# Editing a nanobody against a LysR family regulator

The starting design is a 120-residue nanobody that sits against helices and loops of its target, a LysR family transcriptional regulator from Lactobacillaceae.

Target sequence: MTIEDLKDFVALYQTRNVSDAAVELLMTQSALSKRIHAMEDELTTKLISTKNKRHLVITESGEVFLGMLKQF

Starting nanobody: QVKLQQSGGGLVQPGGSLRLSCAASESIINPNVAGWYRQAPGNQRELVATIIGRSLTMYADSVKGRFTISRDNAKNTVYLQMNNLEPGDTAVYYCNLLRFIGDDGFPHYWGQGTQVTVSS

Here is the predicted structure of the unmutated complex.
């Protein structure tokens, strides 16, 4: 994964909405979802939950990963 | 259960170099985030270097350009190469492995600590 992938995840966390994050990042929802799934595959964990269509839920692993990133 | 064994610290003069090692006691099948923290007396433990996923590295501003984190998966070992050491780098250094276990847990594994002292 890259620094840009981390920025994508942070934007997704801040907006809590895939559509809004995709607009902010100037990409499609499909492209953003694909990048997040690639991060999840590399970390071997889920960072987001898609069970709620109205707003995004960040997983416990996602919150831990974000907390580590904020130390930089 | 993963155990982390550290080595490579010691006393060094300013401008000197040290390499810290952190060996895992068993195969690290998916080491997702490895890091080096340090703690000087009276200070909070701070993250100084991390390697995320396959090859993404990040550094604290205070060590950027002087420290290099690396990983050898074949040896189950994480390294911190520390160059151009300064007295402000004096601390106990801890390696950390953050290993995600699906959605159920996030065990941090810590090494025992290695003293690094930079003094003339």
């Amino acid at each position: 994964m890259t620094i840009e992938d981390l920025k994508d995840f942070v934007a997704l966390y801040q907006t809590r909405n895939v559509s809004d994050a995709a607009v902010e990042l100037l990409m499609t929802q499909s492209a953003l979802s694909k990048r997040i799934h690639a991060m999840e595959d590399e970390l071997t964990t889920k960072l987001i939950s898609t069970k709620n269509k109205r707003h995004l839920v960040i997983t416990e692993s996602g919150e831990v990963f974000l907390g580590m990133l904020k130390q930089f | 259960q993963v155990k982390l064994q550290q080595s490579g610290g010691g006393l060094v003069q300013p401008g000197g170099s040290l390499r810290l090692s952190c060996a895992a006691s068993e195969s690290i099948i998916n080491p997702n985030v490895a890091g080096w923290y340090r703690q000087a007396p009276g200070n909070q433990r701070e993250l100084v270097a991390t390697i995320i996923g396959r090859s993404l590295t990040m550094y604290a501003d205070s060590v950027k350009g002087r420290f290099t984190i690396s990983r050898d998966n074949a040896k189950n070992t994480v390294y911190l190469q520390m160059n151009n050491l300064e007295p402000g780098d004096t601390a106990v250094y801890y390696c950390n492995l953050l290993r995600f276990i699906g959605d159920d847990g996030f065990p941090h594994y810590w090494g025992q600590g290695t003293q690094v002292t930079v003094s003339s």

Numbering runs sequentially along each chain, not by an antibody scheme. In CDR2, Leu56 covers target Met1, Thr2, Ile3 and Leu6. In CDR3, Phe100 rests against target Leu43, Thr45 and Ser61, and Phe106 against target Glu60, Ser61 and Val64. All structures are computer models, and all binding effects are predicted from them rather than measured.

Each round edits the reference, the best design so far.

## Round 1: Asn30 to Thr, Leu56 to Lys, Phe100 to Met

Would ordering this variant give me a better binder? No, a far worse one is predicted. It has no reliable pose, so the cause is uncertain, but Lys56 brings charge to a largely nonpolar patch and Met100 gives up a well-packed ring.

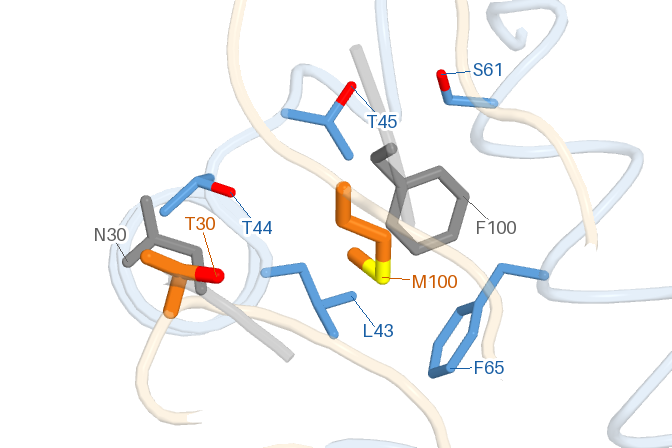
Phe100 to Met and Asn30 to Thr, overlaid on the earlier pose, with old side chains gray, new ones orange, and target residues including Leu43 and Phe65 blue. In every panel, a dashed line is a polar contact in that particular model; the text follows the consensus of the predictions, so the two can differ.

## Round 2: Asn32 to Thr, Arg54 to Lys, Asp103 to Ser

Judge this variant: does predicted binding drop? Yes, it drops. Thr32 still touches target Leu43 but lacks asparagine's hydrogen bonds to that residue's backbone and to target Thr44. Ser103 lets go of target Lys46, possibly sacrificing a charge attraction, while Lys54 keeps the backbone hydrogen bond to target Glu42.

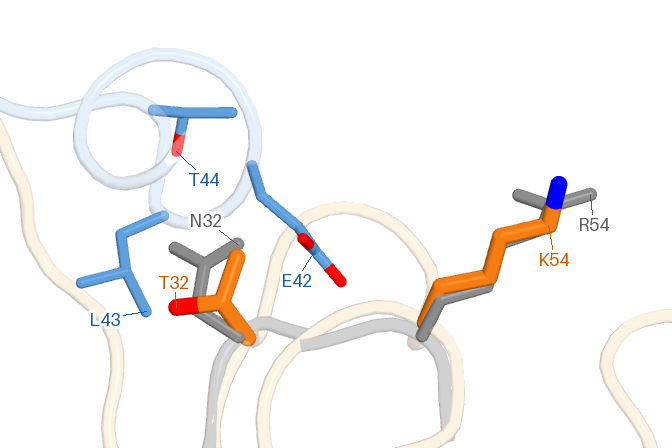
Asn32 to Thr and Arg54 to Lys beside target Glu42, Leu43 and Thr44.

## Round 3: Gly53 to Lys, Phe100 to Tyr, Asp103 to Asn

How do these edits look for binding? Poor; predicted binding deteriorates sharply. No dependable placement emerges. Lysine may crowd target Glu42 and Leu43, which Gly53 only grazes, or tyrosine's hydroxyl may fit badly in Phe100's site.

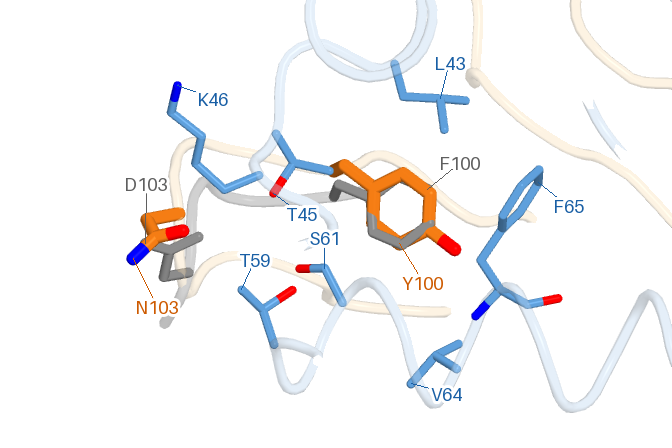
Phe100 to Tyr and Asp103 to Asn near target Leu43, Lys46 and Ser61.

## Round 4: Pro31 to Tyr, Ala34 to Leu, Asp104 to Gly, Phe106 to Tyr

Do these edits make a better binder? Yes, by prediction, and the variant becomes the reference. Tyr106 keeps the ring against target Glu60 and Val64 and adds a hydrogen bond to that glutamate. Gly104 brushes the same residue, so removing aspartate may ease repulsion. Positions 31 and 34 make no lasting contact before or after, and no edit can be credited alone.

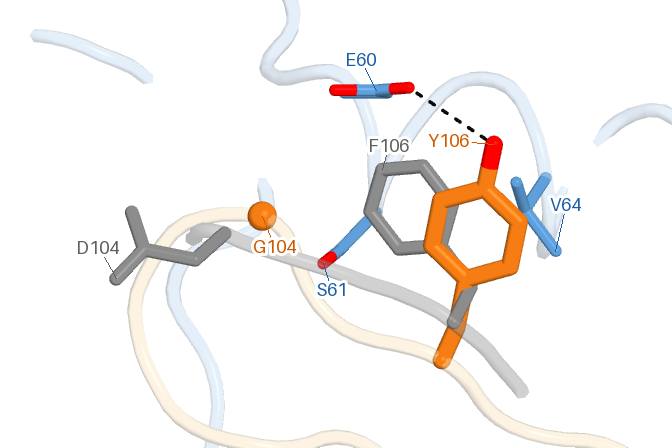
Phe106 to Tyr and Asp104 to Gly beside target Glu60, Ser61 and Val64.

## Round 5: Ile52 to Met, Tyr59 to Gln, Gly102 to Gln

Do these edits render the binder less effective? No; it is predicted to be about equally effective, and the reference stays. Met52 trades target Met1 for Leu69 while keeping target Phe65, plausibly an even hydrophobic exchange. Position 59 still skims target Phe72, and Gln102 loses a backbone hydrogen bond to target Thr45.

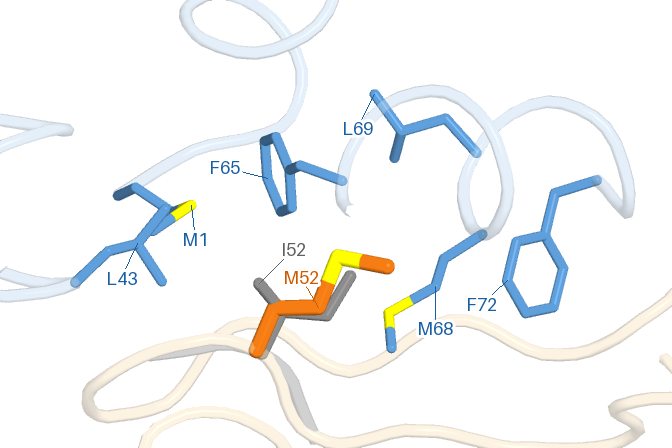
Ile52 to Met among target Met1, Phe65 and Leu69.

## Round 6: Leu56 to Ala, Met58 to Ile, Phe100 to Leu

Does this variant retain, exceed or fall short of the reference's predicted binding? It falls short. Of leucine's partners, little Ala56 reaches only target Met1. Leu100 leaves target Leu43, though its backbone bonds to target Thr45. The lost packing probably outweighs gains such as Ile58 reaching target Leu6.

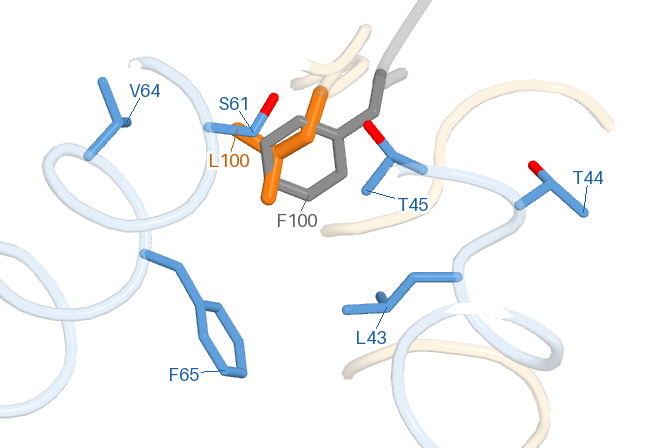
Phe100 to Leu among target Leu43, Thr45 and Phe65.

## Round 7: Tyr31 to Gly, Ile101 to Ser, Gly102 to Pro

Would ordering this variant give me a better binder than I have now? Yes, a better one is predicted, and it becomes the reference. Gly31 gains a backbone-to-backbone hydrogen bond with target Glu42, and Ser101 takes over position 102's backbone bond to target Thr45. The loops may settle more comfortably, although Asn32 loses its hydrogen bonds to the target.

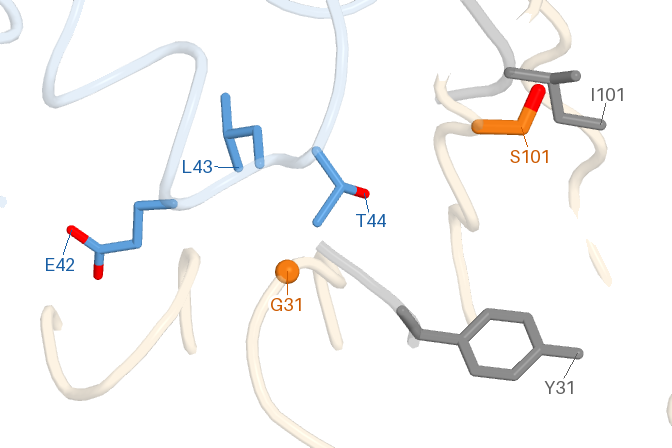
Tyr31 to Gly and Ile101 to Ser near target Glu42, Leu43 and Thr44, with the old binder overlaid on the new pose.

## Round 8: Asn30 to Arg, Arg54 to Gln, Ser55 to Asp, Leu56 to Ile

Judge these edits: does binding drop? Yes, in the model it does. Ile56 holds only target Met1, suggesting that shape matters here as well as hydrophobicity. Gln54 keeps the backbone bond to target Glu42 but no longer lies against it, and Asp55 may repel that glutamate.

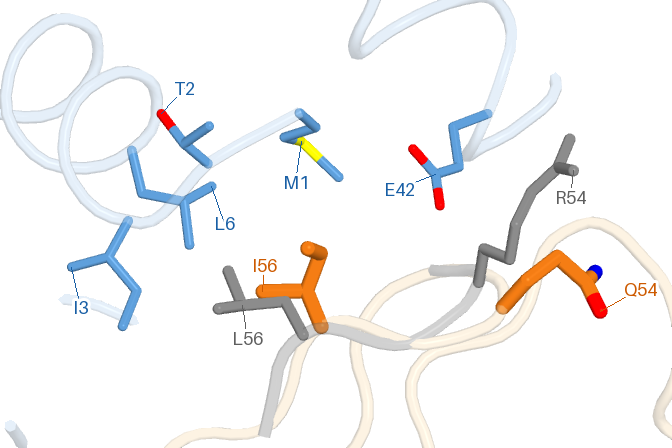
Leu56 to Ile and Arg54 to Gln near target Met1, Leu6 and Glu42.

## Round 9: Thr50 to Trp, Phe100 to Val, Ser101 to Gln

How does this combination look for binding? Poor; computed binding deteriorates greatly. Without a trustworthy pose, explanations are tentative. Tryptophan may be too large where Thr50 meets target Phe72, and valine too short to span Phe100's site.

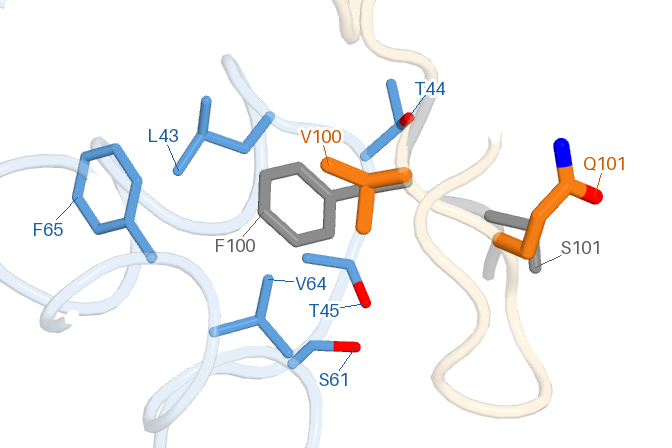
Phe100 to Val and Ser101 to Gln near target Leu43, Thr45 and Phe65.

## Round 10: Gly31 to Lys, Arg54 to Asn, Ser55 to Tyr, Pro102 to Tyr

Do these edits improve the binder? No, predicted binding is about the same, so the reference stays. Where proline only grazes target Thr44, Tyr102 hydrogen-bonds to its backbone and to target Asp41. Losses may offset this: position 31 gives up its backbone bond with target Glu42, and Gly104 one to target Ser61.

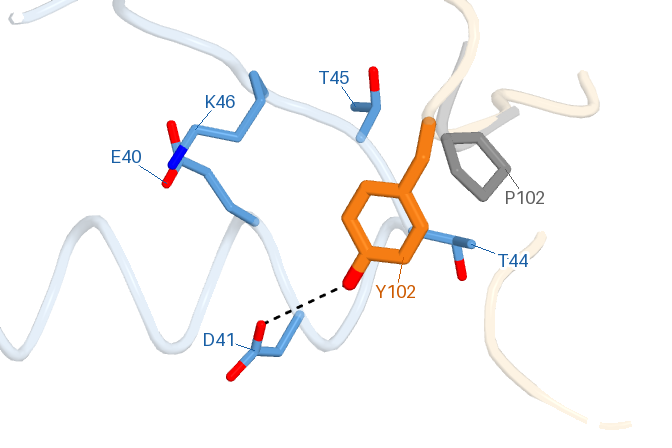
Pro102 to Tyr beside target Asp41, Thr44 and Thr45.

## Round 11: Ser101 to Thr, Pro102 to Gly, Tyr106 to Phe

Do these edits leave the binder less effective? No; it is modelled as about equally effective, and the reference stands. Thr101 loses the backbone bond to target Thr45. Phe106 keeps the packing against target Glu60 and Val64 without the hydrogen bond, suggesting the hydroxyl is dispensable here.

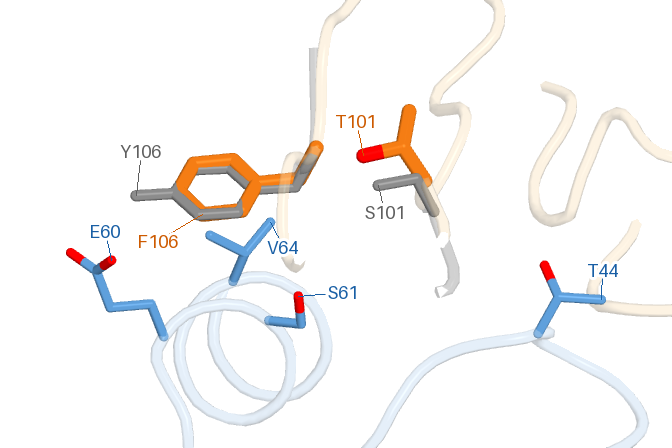
Tyr106 to Phe and Ser101 to Thr near target Thr44, Glu60 and Val64.

## Round 12: Val33 to Trp, Gly53 to Ile, Leu56 to Arg

Does this variant match, exceed or fall short of the reference? Its predicted binding falls far short, and its placement is uncertain. Every edit adds bulk. Tryptophan may overfill Val33's spot against target Phe65 and Met68, while charged arginine probably suits Leu56's greasy patch poorly.

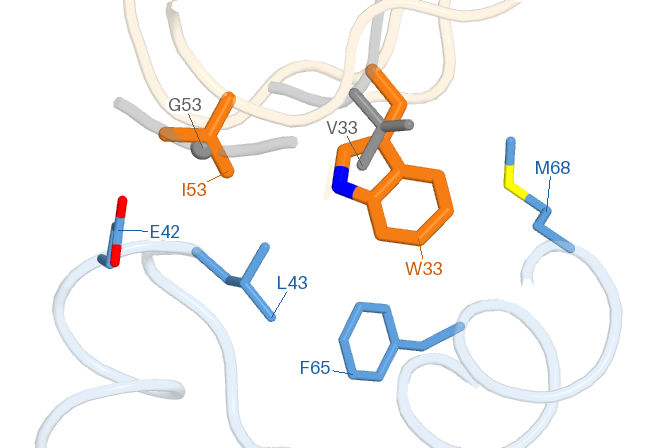
Val33 to Trp and Gly53 to Ile near target Glu42, Phe65 and Met68.

## Round 13: Ile52 to Val, Phe100 to Trp, Pro102 to Leu

Would I get a better binder by ordering this one? No, a far worse one is expected. Shorter Val52 loses target Met68. Trp100 gains a hydrogen bond to target Ser61 but leaves target Val64, while Ser101 and Gly104 lose backbone bonds. The larger ring or the loss of proline may displace CDR3.

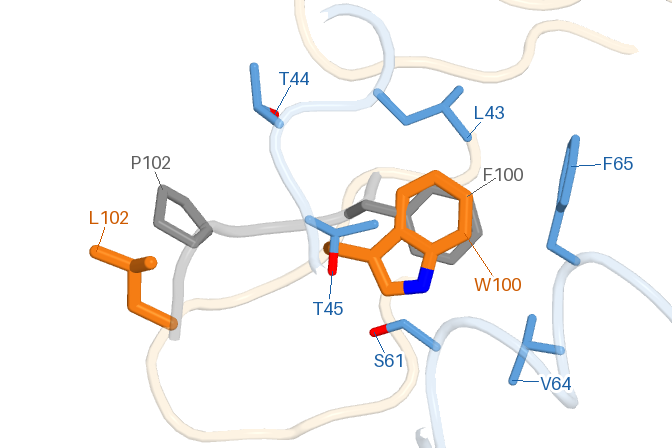
Phe100 to Trp and Pro102 to Leu near target Thr45, Ser61 and Val64.

## Round 14: Asn30 to Asp, Gly31 to Glu, Ile52 to Thr, Tyr106 to Pro

Judge this combination: does predicted binding drop? Yes, steeply, and no convincing pose is found. The new acids may repel target Glu42. Threonine also brings polarity to Ile52's hydrophobic site, and proline removes the aromatic ring beside target Glu60 and Val64.

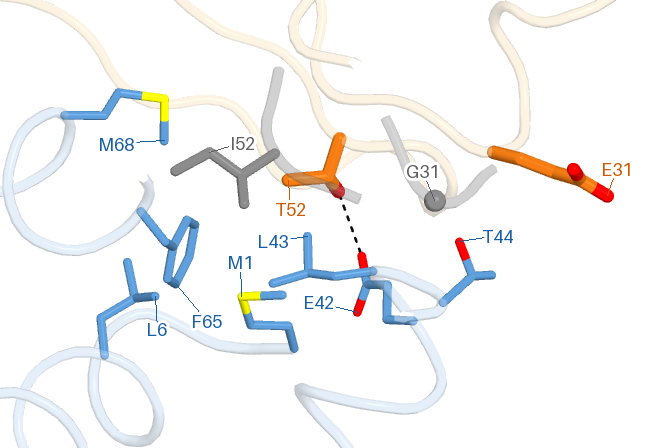
Ile52 to Thr and Gly31 to Glu near target Met1, Glu42 and Phe65.

## Round 15: Gly31 to Arg, Leu56 to Ser, Phe100 to Leu, Tyr106 to Val

How does this set look for binding? Poor; predicted binding is far weaker. Arg31 loses the backbone bond with target Glu42. Ser56 hydrogen-bonds to target Met1 but abandons the rest of that patch. Leu100 and Val106 keep most of their neighbours, though they probably fill the space less well than rings do.

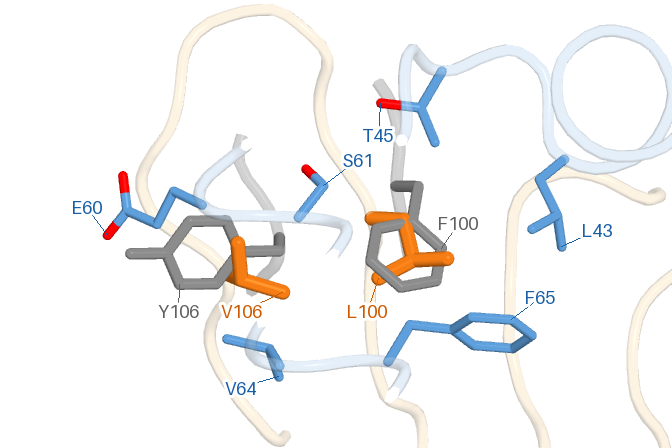
Phe100 to Leu and Tyr106 to Val near target Leu43, Glu60 and Val64.

## Round 16: Ile29 to Leu, Pro107 to Ala, His108 to Leu

Do these edits make a better binder? Yes, they are predicted to, and they are kept. None of these positions steadily touches the target before or after, so direct contacts do not explain the gain. The loops may shift: Gly104 gains a backbone bond with target Glu60, and framework Leu47 gains one to target Gln71.

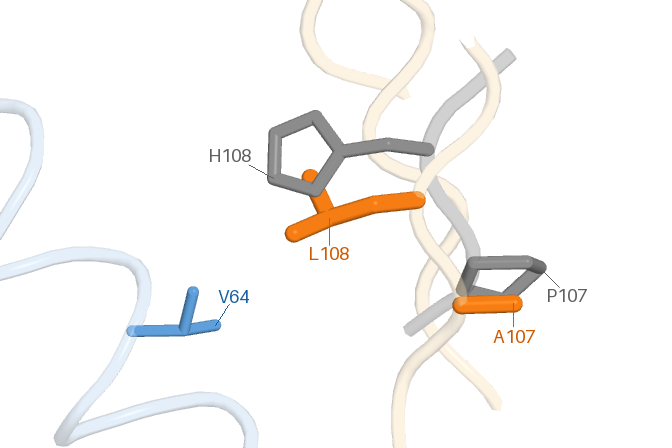
His108 to Leu and Pro107 to Ala, shown with target Val64.

## The resulting design

The best design carries the edits of rounds 4, 7 and 16 and is predicted to bind far better than the start.

Final sequence: QVKLQQSGGGLVQPGGSLRLSCAASESILNGNVLGWYRQAPGNQRELVATIIGRSLTMYADSVKGRFTISRDNAKNTVYLQMNNLEPGDTAVYYCNLLRFSPDGGYALYWGQGTQVTVSS

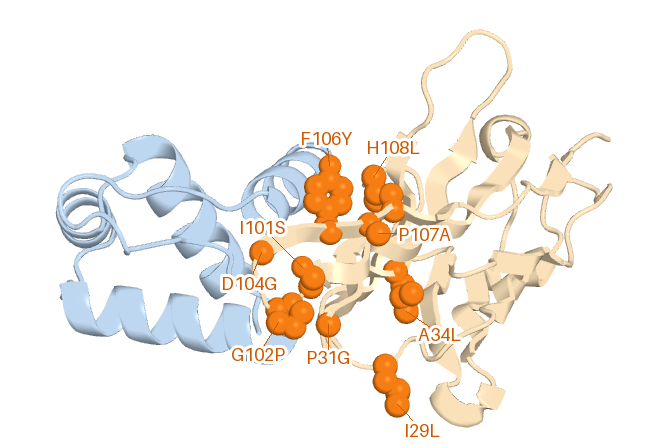
The whole final complex, with the target pale blue, the binder pale orange and side chains that differ from the start as orange spheres.

## What this target wants

The predictions favor a closely fitted hydrophobic interface. That means Phe100 against target Leu43, Thr45, Ser61 and Phe65, Leu56 on the target's N-terminal patch, and tyrosine or phenylalanine at 106 beside target Glu60 and Val64. Position 52 accepts isoleucine or methionine against target Phe65, while Leu47, Thr50 and Met58 surround target Phe72.

Around this core, the models favor backbone hydrogen bonds from binder positions 54, 101 and 104 to target Glu42, Thr45, Glu60 and Ser61. Position 102 tolerates varied side chains.

The predictions argue against replacing Leu56 or Phe100, adding bulk at 33, 50 or 53, shrinking 52, or removing the aromatic ring at 106. Because every round combines edits, these preferences remain inferences.